A nanobody against 2-aminomuconate deaminase

We start with a nanobody of 119 residues whose three binding loops, the CDRs, rest on a patch of loop, helix and strand on the enzyme 2-aminomuconate deaminase.

Here is the target: MVQKVRVISPEVAEAAPGLWSNCLRVKDTLYISGLTSRANDGVTILGANAYEQAKVIFTKFKHLVEAGGGKIDDVVTLTIFVTNMADNKEIWRARREFFTGDFPACALIEVKGLAQPEILLEIQGQARLDIEG

And here is the starting binder: EVKLVESGGGLVQPGGSLRLSCAASGFKVRGYIMGWYRQTPGKQRDLVADIFGSGITKYGDSVKGRFTISRDNTKNTVYLQMNSLKPEDTAVYYCARRIYSFNNTYYYWGQGTQVTVSS

Here is the predicted structure of the unmutated complex.
Amino acid sequence: MVQKVRVISPEVAEAAPGLWSNCLRVKDTLYISGLTSRANDGVTILGANAYEQAKVIFTKFKHLVEAGGGKIDDVVTLTIFVTNMADNKEIWRARREFFTGDFPACALIEVKGLAQPEILLEIQGQARLDIEG
Amino acid sequence: EVKLVESGGGLVQPGGSLRLSCAASGFKVRGYIMGWYRQTPGKQRDLVADIFGSGITKYGDSVKGRFTISRDNTKNTVYLQMNSLKPEDTAVYYCARRIYSFNNTYYYWGQGTQVTVSS
Repeated sequence: MVQKVRVISPEVAEAAPGLWSNCLRVKDTLYISGLTSRANDGVTILGANAYEQAKVIFTKFKHLVEAGGGKIDDVVTLTIFVTNMADNKEIWRARREFFTGDFPACALIEVKGLAQPEILLEIQGQARLDIEG
Repeated sequence: EVKLVESGGGLVQPGGSLRLSCAASGFKVRGYIMGWYRQTPGKQRDLVADIFGSGITKYGDSVKGRFTISRDNTKNTVYLQMNSLKPEDTAVYYCARRIYSFNNTYYYWGQGTQVTVSS
């Protein structure tokens, strides 16, 4: 029986009931919602620039993947939404601090806006927990 | 079929050592949080040690510095090295597979192996 399991981490606040899950596990795949640098207080957007916000987001990825049974290098895809393409190099710098080896497959896309003006980027992704190594 | 089989328990004198093994089948241990728990009659199971997919380990306070959890992904096996054993370590030791979930319903338990520390 294939189950859909909601994965939670004590380090990453969940949305209010009835909205979305930060992370779902189905077999050996983790599906990770678009995350921002919103603090666990549900209000504050952490990080003064795209680099700092990206570090917060990748830290959330790490916590959720670990809660789901994996490690950060198990992430295989990222989709990164930005409000300003000029921020791409700051995001590259943050990504290098979290991943090793062959980095996740990635799209970086400029969008008209995100949930509020302080949010400079949002990242969604997937991890595989059956990768050898 | 998911299966966890513990072995290596037994009778040992205080100050002695034992190594427990947990052989897993039906899944890969590297993709889960694996752990050892222990239980004395009439009490809840207490965390002894966890090992995460990342290799990070966590220990219960009473066993830190004496017990070591490890994992061999090739053999699909988790180990607990127990050194400097004390009478209070006497318990049934269970291997567990888990992930953090909203309702904690995703534990899978082995059958347990008895460890007795006695003069």

Numbering runs sequentially along each chain, without an antibody scheme, and I always identify target residues as the target's. In CDR1, R30 forms a salt bridge with target D74, while G31 and Y32 hydrogen-bond to target R25. In CDR2, S54 leans on target E66. CDR3 meets the target's V5, R6, A67 and G68.

Every structure and every change in binding here comes from computation, not measurement. Each variant is built on, and compared with, the best design so far, which I call the template.

1. We begin with G31K+F102Y, and its predicted consequence for complex formation is a large loss. In the template, both positions hydrogen-bond through their backbones, G31 to target R25 and F102 to target R6. The variant cannot be placed reliably. Lysine may crowd a site that fits glycine, but we cannot separate the two substitutions.

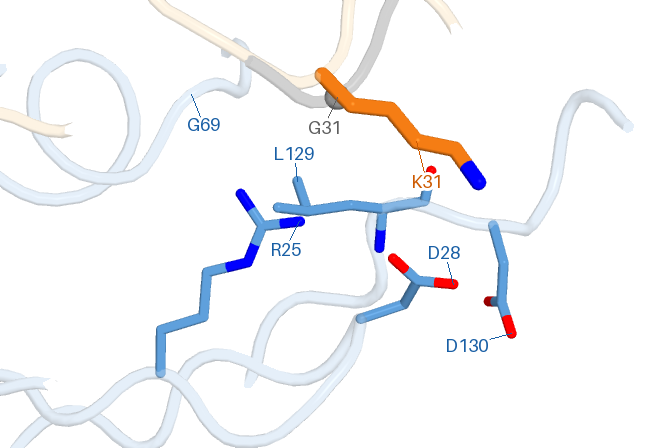
G31K near target R25, D28 and L129, with the old side chain in gray, the new one in orange and target residues in blue. Only one of the repeated predictions is pictured each time, with dashes for its possible hydrogen bonds; the text counts only contacts that most of the models share.

2. With the template as the baseline, F102E raises predicted affinity. Phenylalanine made a backbone hydrogen bond with target R6; glutamate forms a salt bridge with that arginine and rests against target I8. Y100 also gains contact with target P10. Pairing opposite charges plausibly helps, and we carry F102E forward.

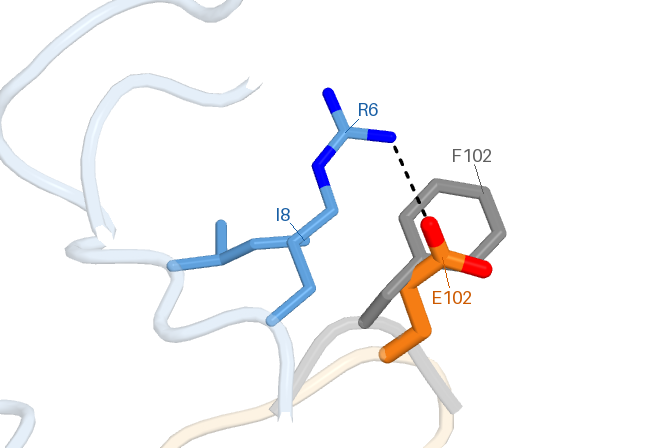
F102E beside target R6 and I8.

3. The computed verdict on K28N+Y100F is greatly reduced binding. K28, in CDR1, only grazed target D130, whereas Y100 lay against target P10 and A67 and made backbone hydrogen bonds with target I8 and A67. No dependable arrangement emerges. A charge and a hydroxyl disappear together, so neither takes the blame alone.

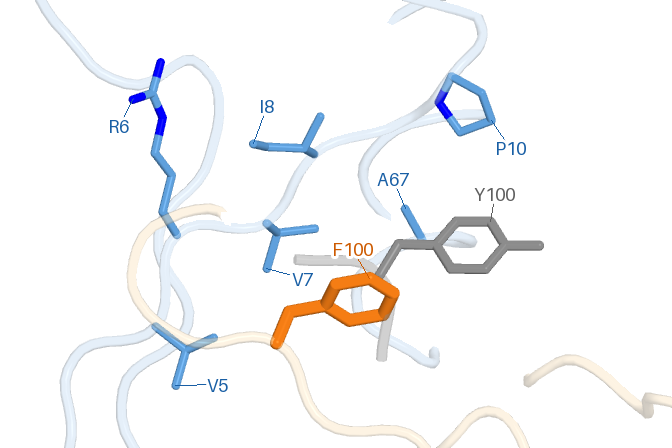
Y100F, overlaid on the template's pose, near target I8, P10 and A67.

4. Predicted binding with K28S alone worsens sharply, and the binder's position becomes uncertain. This time the lysine is isolated, and it matters in this template, although its faint contact with target D130 does not explain why.

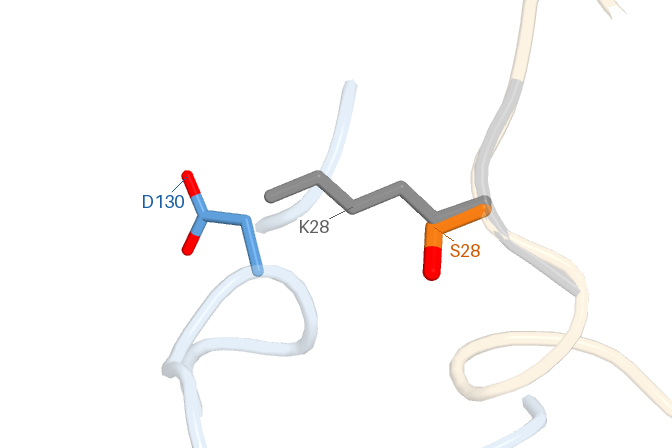
K28S, overlaid on the template's pose, beside target D130.

5. Next is S101Y, and the consequence for the modelled complex is a large loss. This CDR3 serine hydrogen-bonded to the backbone of target R6; with tyrosine, no convincing fit is found. Tyrosine has a hydroxyl too, but on a ring that is probably too bulky so near the target's main chain.

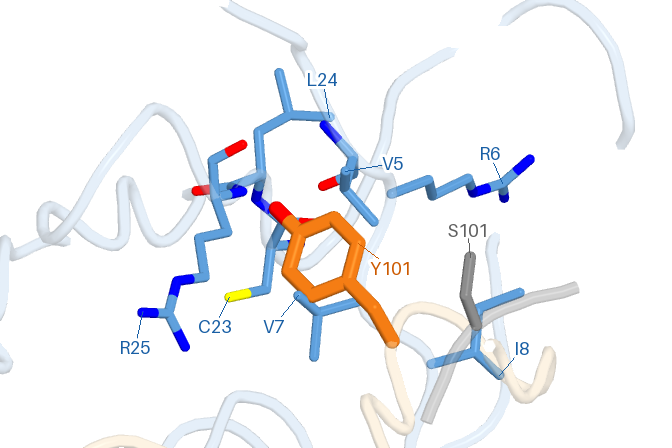
S101Y, overlaid on the template's pose, among target V5, R6, V7 and R25.

6. Against the template, R30K lowers predicted affinity steeply. Arginine paired with target D74 and both touched target L129 and hydrogen-bonded to its backbone, despite the positive target K71 nearby. Lysine keeps the charge, yet leaves no trustworthy placement. I infer that the site needs arginine's broad guanidinium group, which can serve several partners at once.

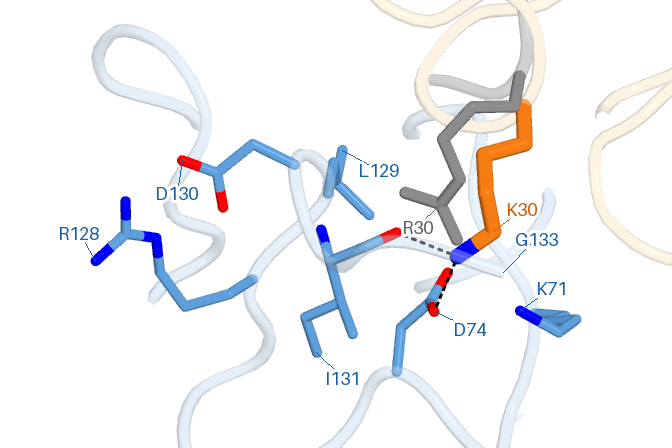
R30K near target K71, D74 and L129.

7. The verdict on I56S+Y106T is improved predicted binding. I56, in CDR2, brushed target K62 and E66, and serine makes no lasting contact. Y106, in CDR3, lay against target V5, which threonine only skims. Meanwhile I99 gains contact with target R25. Smaller side chains at the edge may let the centre settle, though we cannot say which substitution helps. Both enter the template.

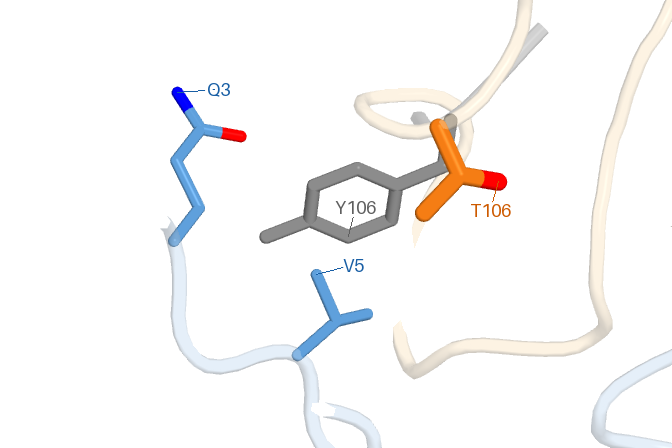
Y106T beside target Q3 and V5.

8. Modelled binding with Y32S+E102Q worsens greatly. Y32 lay against target R25, hydrogen-bonded to it, and made a backbone bond with target G69; E102 paired with target R6. Taking away the ring and the charge together leaves no reliable complex, and either loss could be responsible.

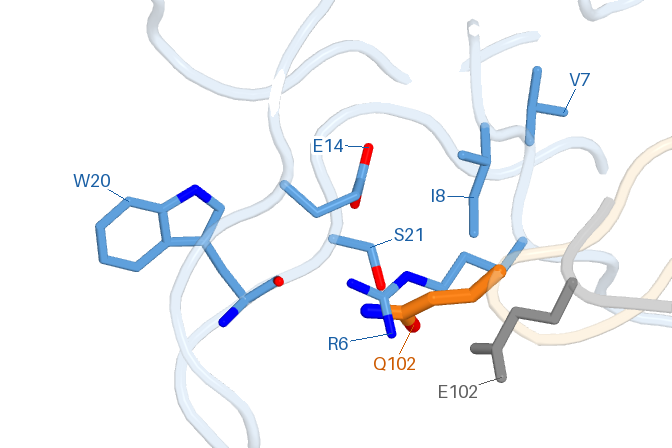
E102Q, overlaid on the template's pose, near target R6 and I8.

9. For G53Q, the predicted effect on complex formation is a large loss. This CDR2 glycine sat just within reach of the target's G69, G70 and K71 loop, and the glutamine variant cannot be positioned with confidence. A light contact may still leave no room for a side chain.

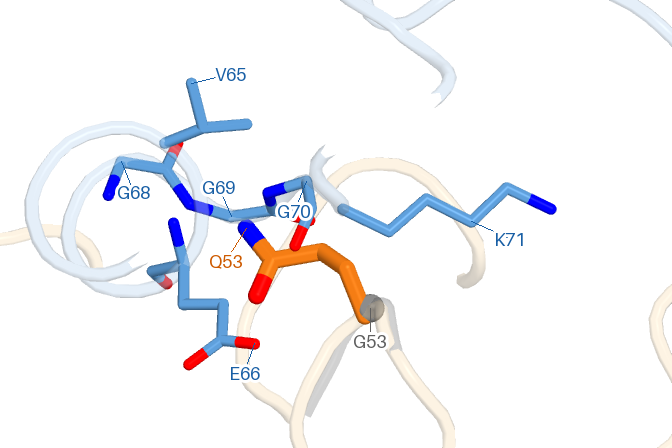
G53Q, overlaid on the template's pose, beside target G69, G70 and K71.

10. E102Y keeps predicted affinity at about the template's baseline. The salt bridge to target R6 gives way to packing and a backbone hydrogen bond with the same residue. Elsewhere, I99 loses target R25, and S101 loses its bond to target R6. The trades apparently balance, so a negative charge is not essential here. The template keeps E102.

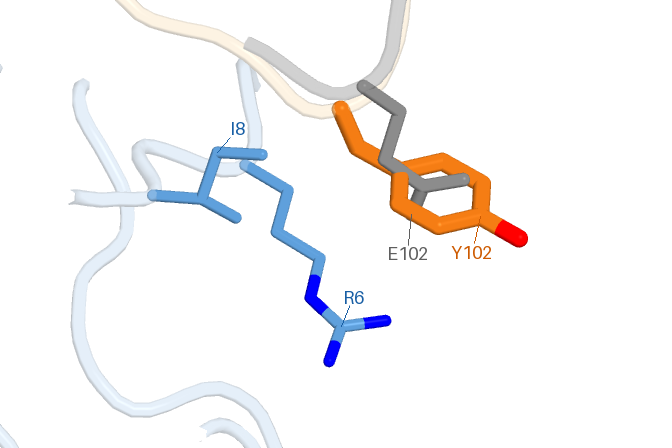
E102Y beside target R6 and I8.

11. The computed verdict on S54F is much weaker binding. Serine lightly touched the target's E66, G70 and K71, and with phenylalanine there is no clear binding arrangement. A large hydrophobic ring probably suits this charged edge poorly.

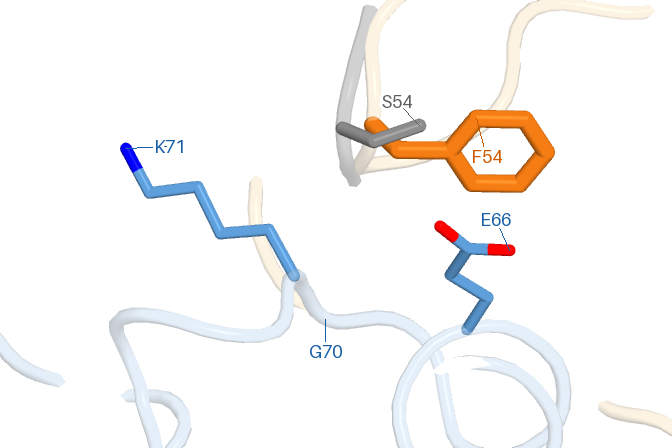
S54F near target E66, G70 and K71.

12. Predicted binding with S101D worsens severely. Aspartate touches target V5 but gives up serine's hydrogen bond to the backbone of target R6, and I99 loses its own contact with target V5. A likely reason is that serine can donate a hydrogen bond, while charged aspartate can only accept one.

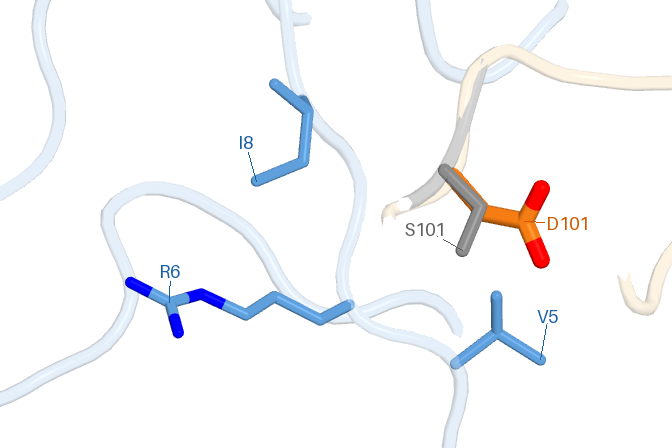
S101D near target V5, R6 and I8.

13. Now take K28T+S101G, whose expected consequence for complex formation is a loss. In this template K28 forms a salt bridge with target E132, whereas threonine holds no steady contact. Glycine lacks serine's hydroxyl and merely brushes target R6 and I8. E102 gains packing against target R6, but Y32 loses its backbone bond to target G69. Either substitution could account for the decline.

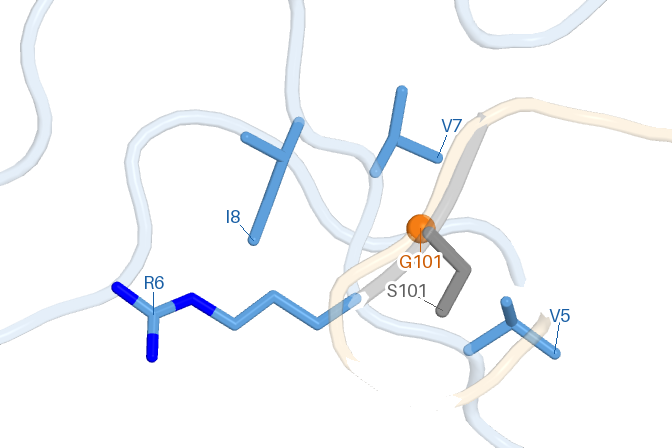
S101G alongside target V5, R6, V7 and I8.

14. Relative to the template, G31N+E102W lowers computed affinity by a wide margin. Asparagine keeps the backbone bond to target R25 and adds packing and a hydrogen bond at target L129, just the contacts R30 now loses. Tryptophan covers target R6 and I8, with a backbone bond replacing the salt bridge, while S101 loses its bond to target R6. The new contacts seem to come at their neighbours' expense.

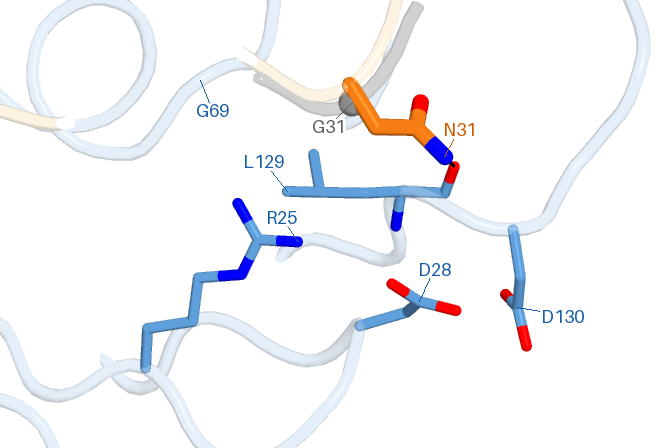
G31N near target R25, D28 and L129.

15. The verdict on Y100M is improved binding in the prediction. Methionine keeps the backbone bonds to target I8 and A67 and the packing against target P10 and A67, while K28 loses its salt bridge to target E132. Those contacts do not explain the gain; perhaps a flexible hydrophobic chain fits this nonpolar spot better. Y100M joins the template.

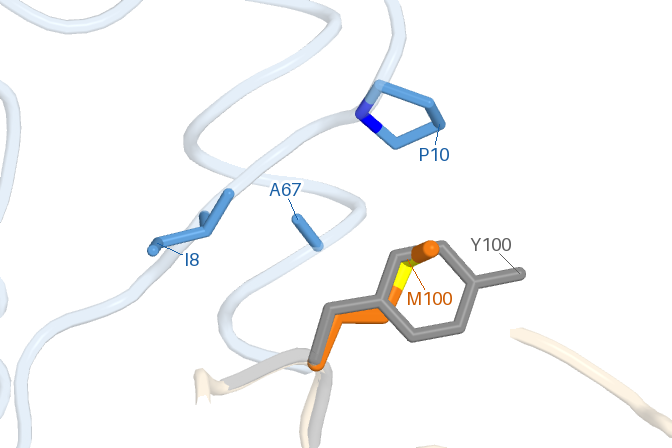
Y100M among target I8, P10 and A67.

16. Expected binding with G31S+E102Y worsens. Serine retains the bond to target R25 and adds one to the backbone of target L129. E102, which in this template simply rests on target I8, becomes a tyrosine touching target R6 as well. Since E102Y was about neutral earlier, suspicion falls on G31S, though the template has changed since then.

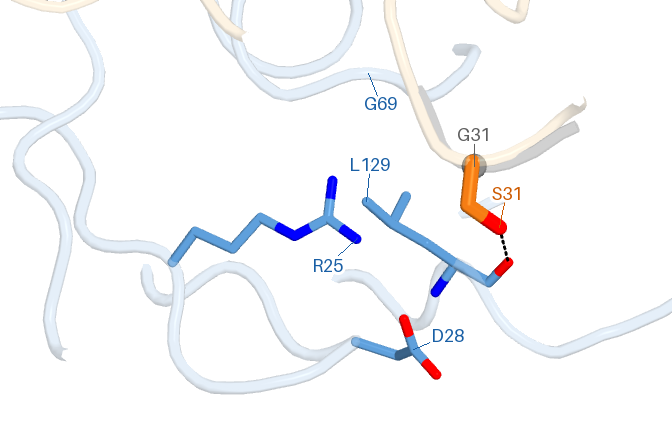
G31S near target R25, G69 and L129.

17. With G53Y+M100Y, the predicted consequence for the complex is a large loss. G53 skimmed the target's G69 to K71 loop and M100 sat against target P10 and A67; now no credible placement remains. M100Y just restores the previous template, which had a defined pose, so that failure points to G53Y, plausibly through crowding.

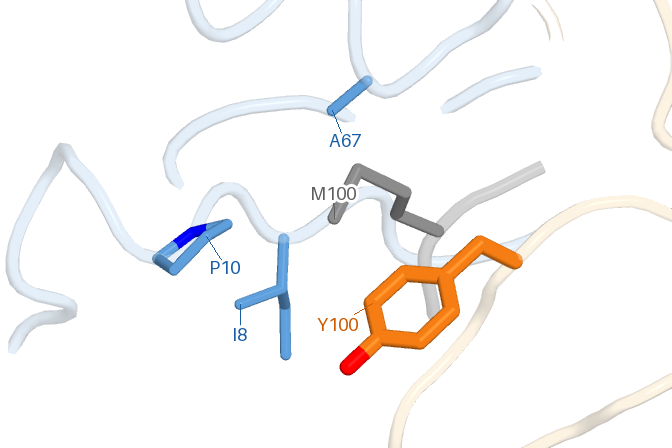
M100Y beside target I8, P10 and A67.

18. With the template as the baseline, G31S+S54K lowers predicted affinity. S31 keeps the backbone bond to target R25 and touches target L129. K54 retains the contact with target E66 and adds a salt bridge to it, but also approaches the positive target K62. Y32 loses its backbone bond to target G69. Repulsion or a shifted CDR1 could outweigh the new pairing.

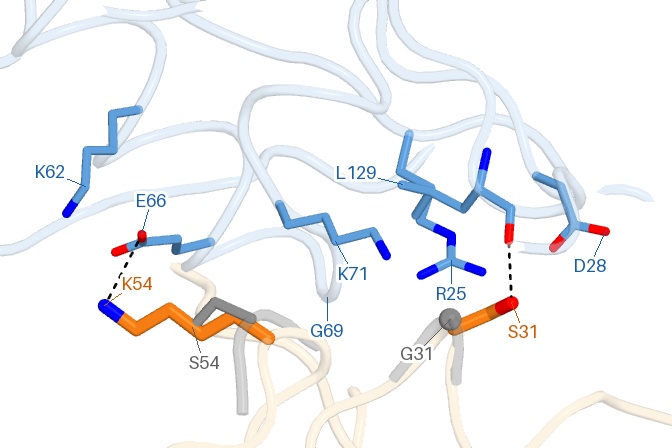
G31S+S54K with target R25, K62, E66 and L129.

The best design overall is therefore variant 15, which carries F102E+I56S+Y106T+Y100M. It is predicted to bind far better than the start, and its interface is modelled with confidence.

Here is its sequence: EVKLVESGGGLVQPGGSLRLSCAASGFKVRGYIMGWYRQTPGKQRDLVADIFGSGSTKYGDSVKGRFTISRDNTKNTVYLQMNSLKPEDTAVYYCARRIMSENNTTYYWGQGTQVTVSS

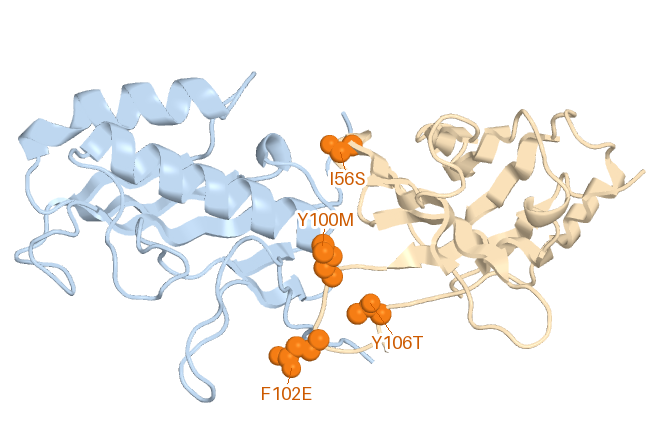
The whole final complex, with the target in pale blue, the binder in pale orange and the side chains that differ from the start as orange spheres.

So what does this target want from a binder? In CDR1, the predictions favor arginine at 30, reaching target D74 and the backbone of target L129 and I131. They also favor keeping glycine at 31 and tyrosine at 32 against target R25, although those two were only changed alongside other positions. Lysine at 28 is worth retaining, even though its contacts come and go. In CDR2, they favor small residues, with glycine at 53 and serine at 54.

In CDR3, the favored design has hydrophobic I99 against target V5, R25 and G68, methionine at 100 against target P10 and A67, and a small hydrogen-bond donor, serine, at 101. Position 102 is more tolerant, with glutamate and tyrosine faring about equally. At the edges, the smaller S56 and T106 are favored as a pair.

The predictions argue against bulk at 53, 54 or 101, aspartate at 101, and lysine in place of R30. They also caution against adding a contact when a neighbour has to give up a hydrogen bond to the target's backbone.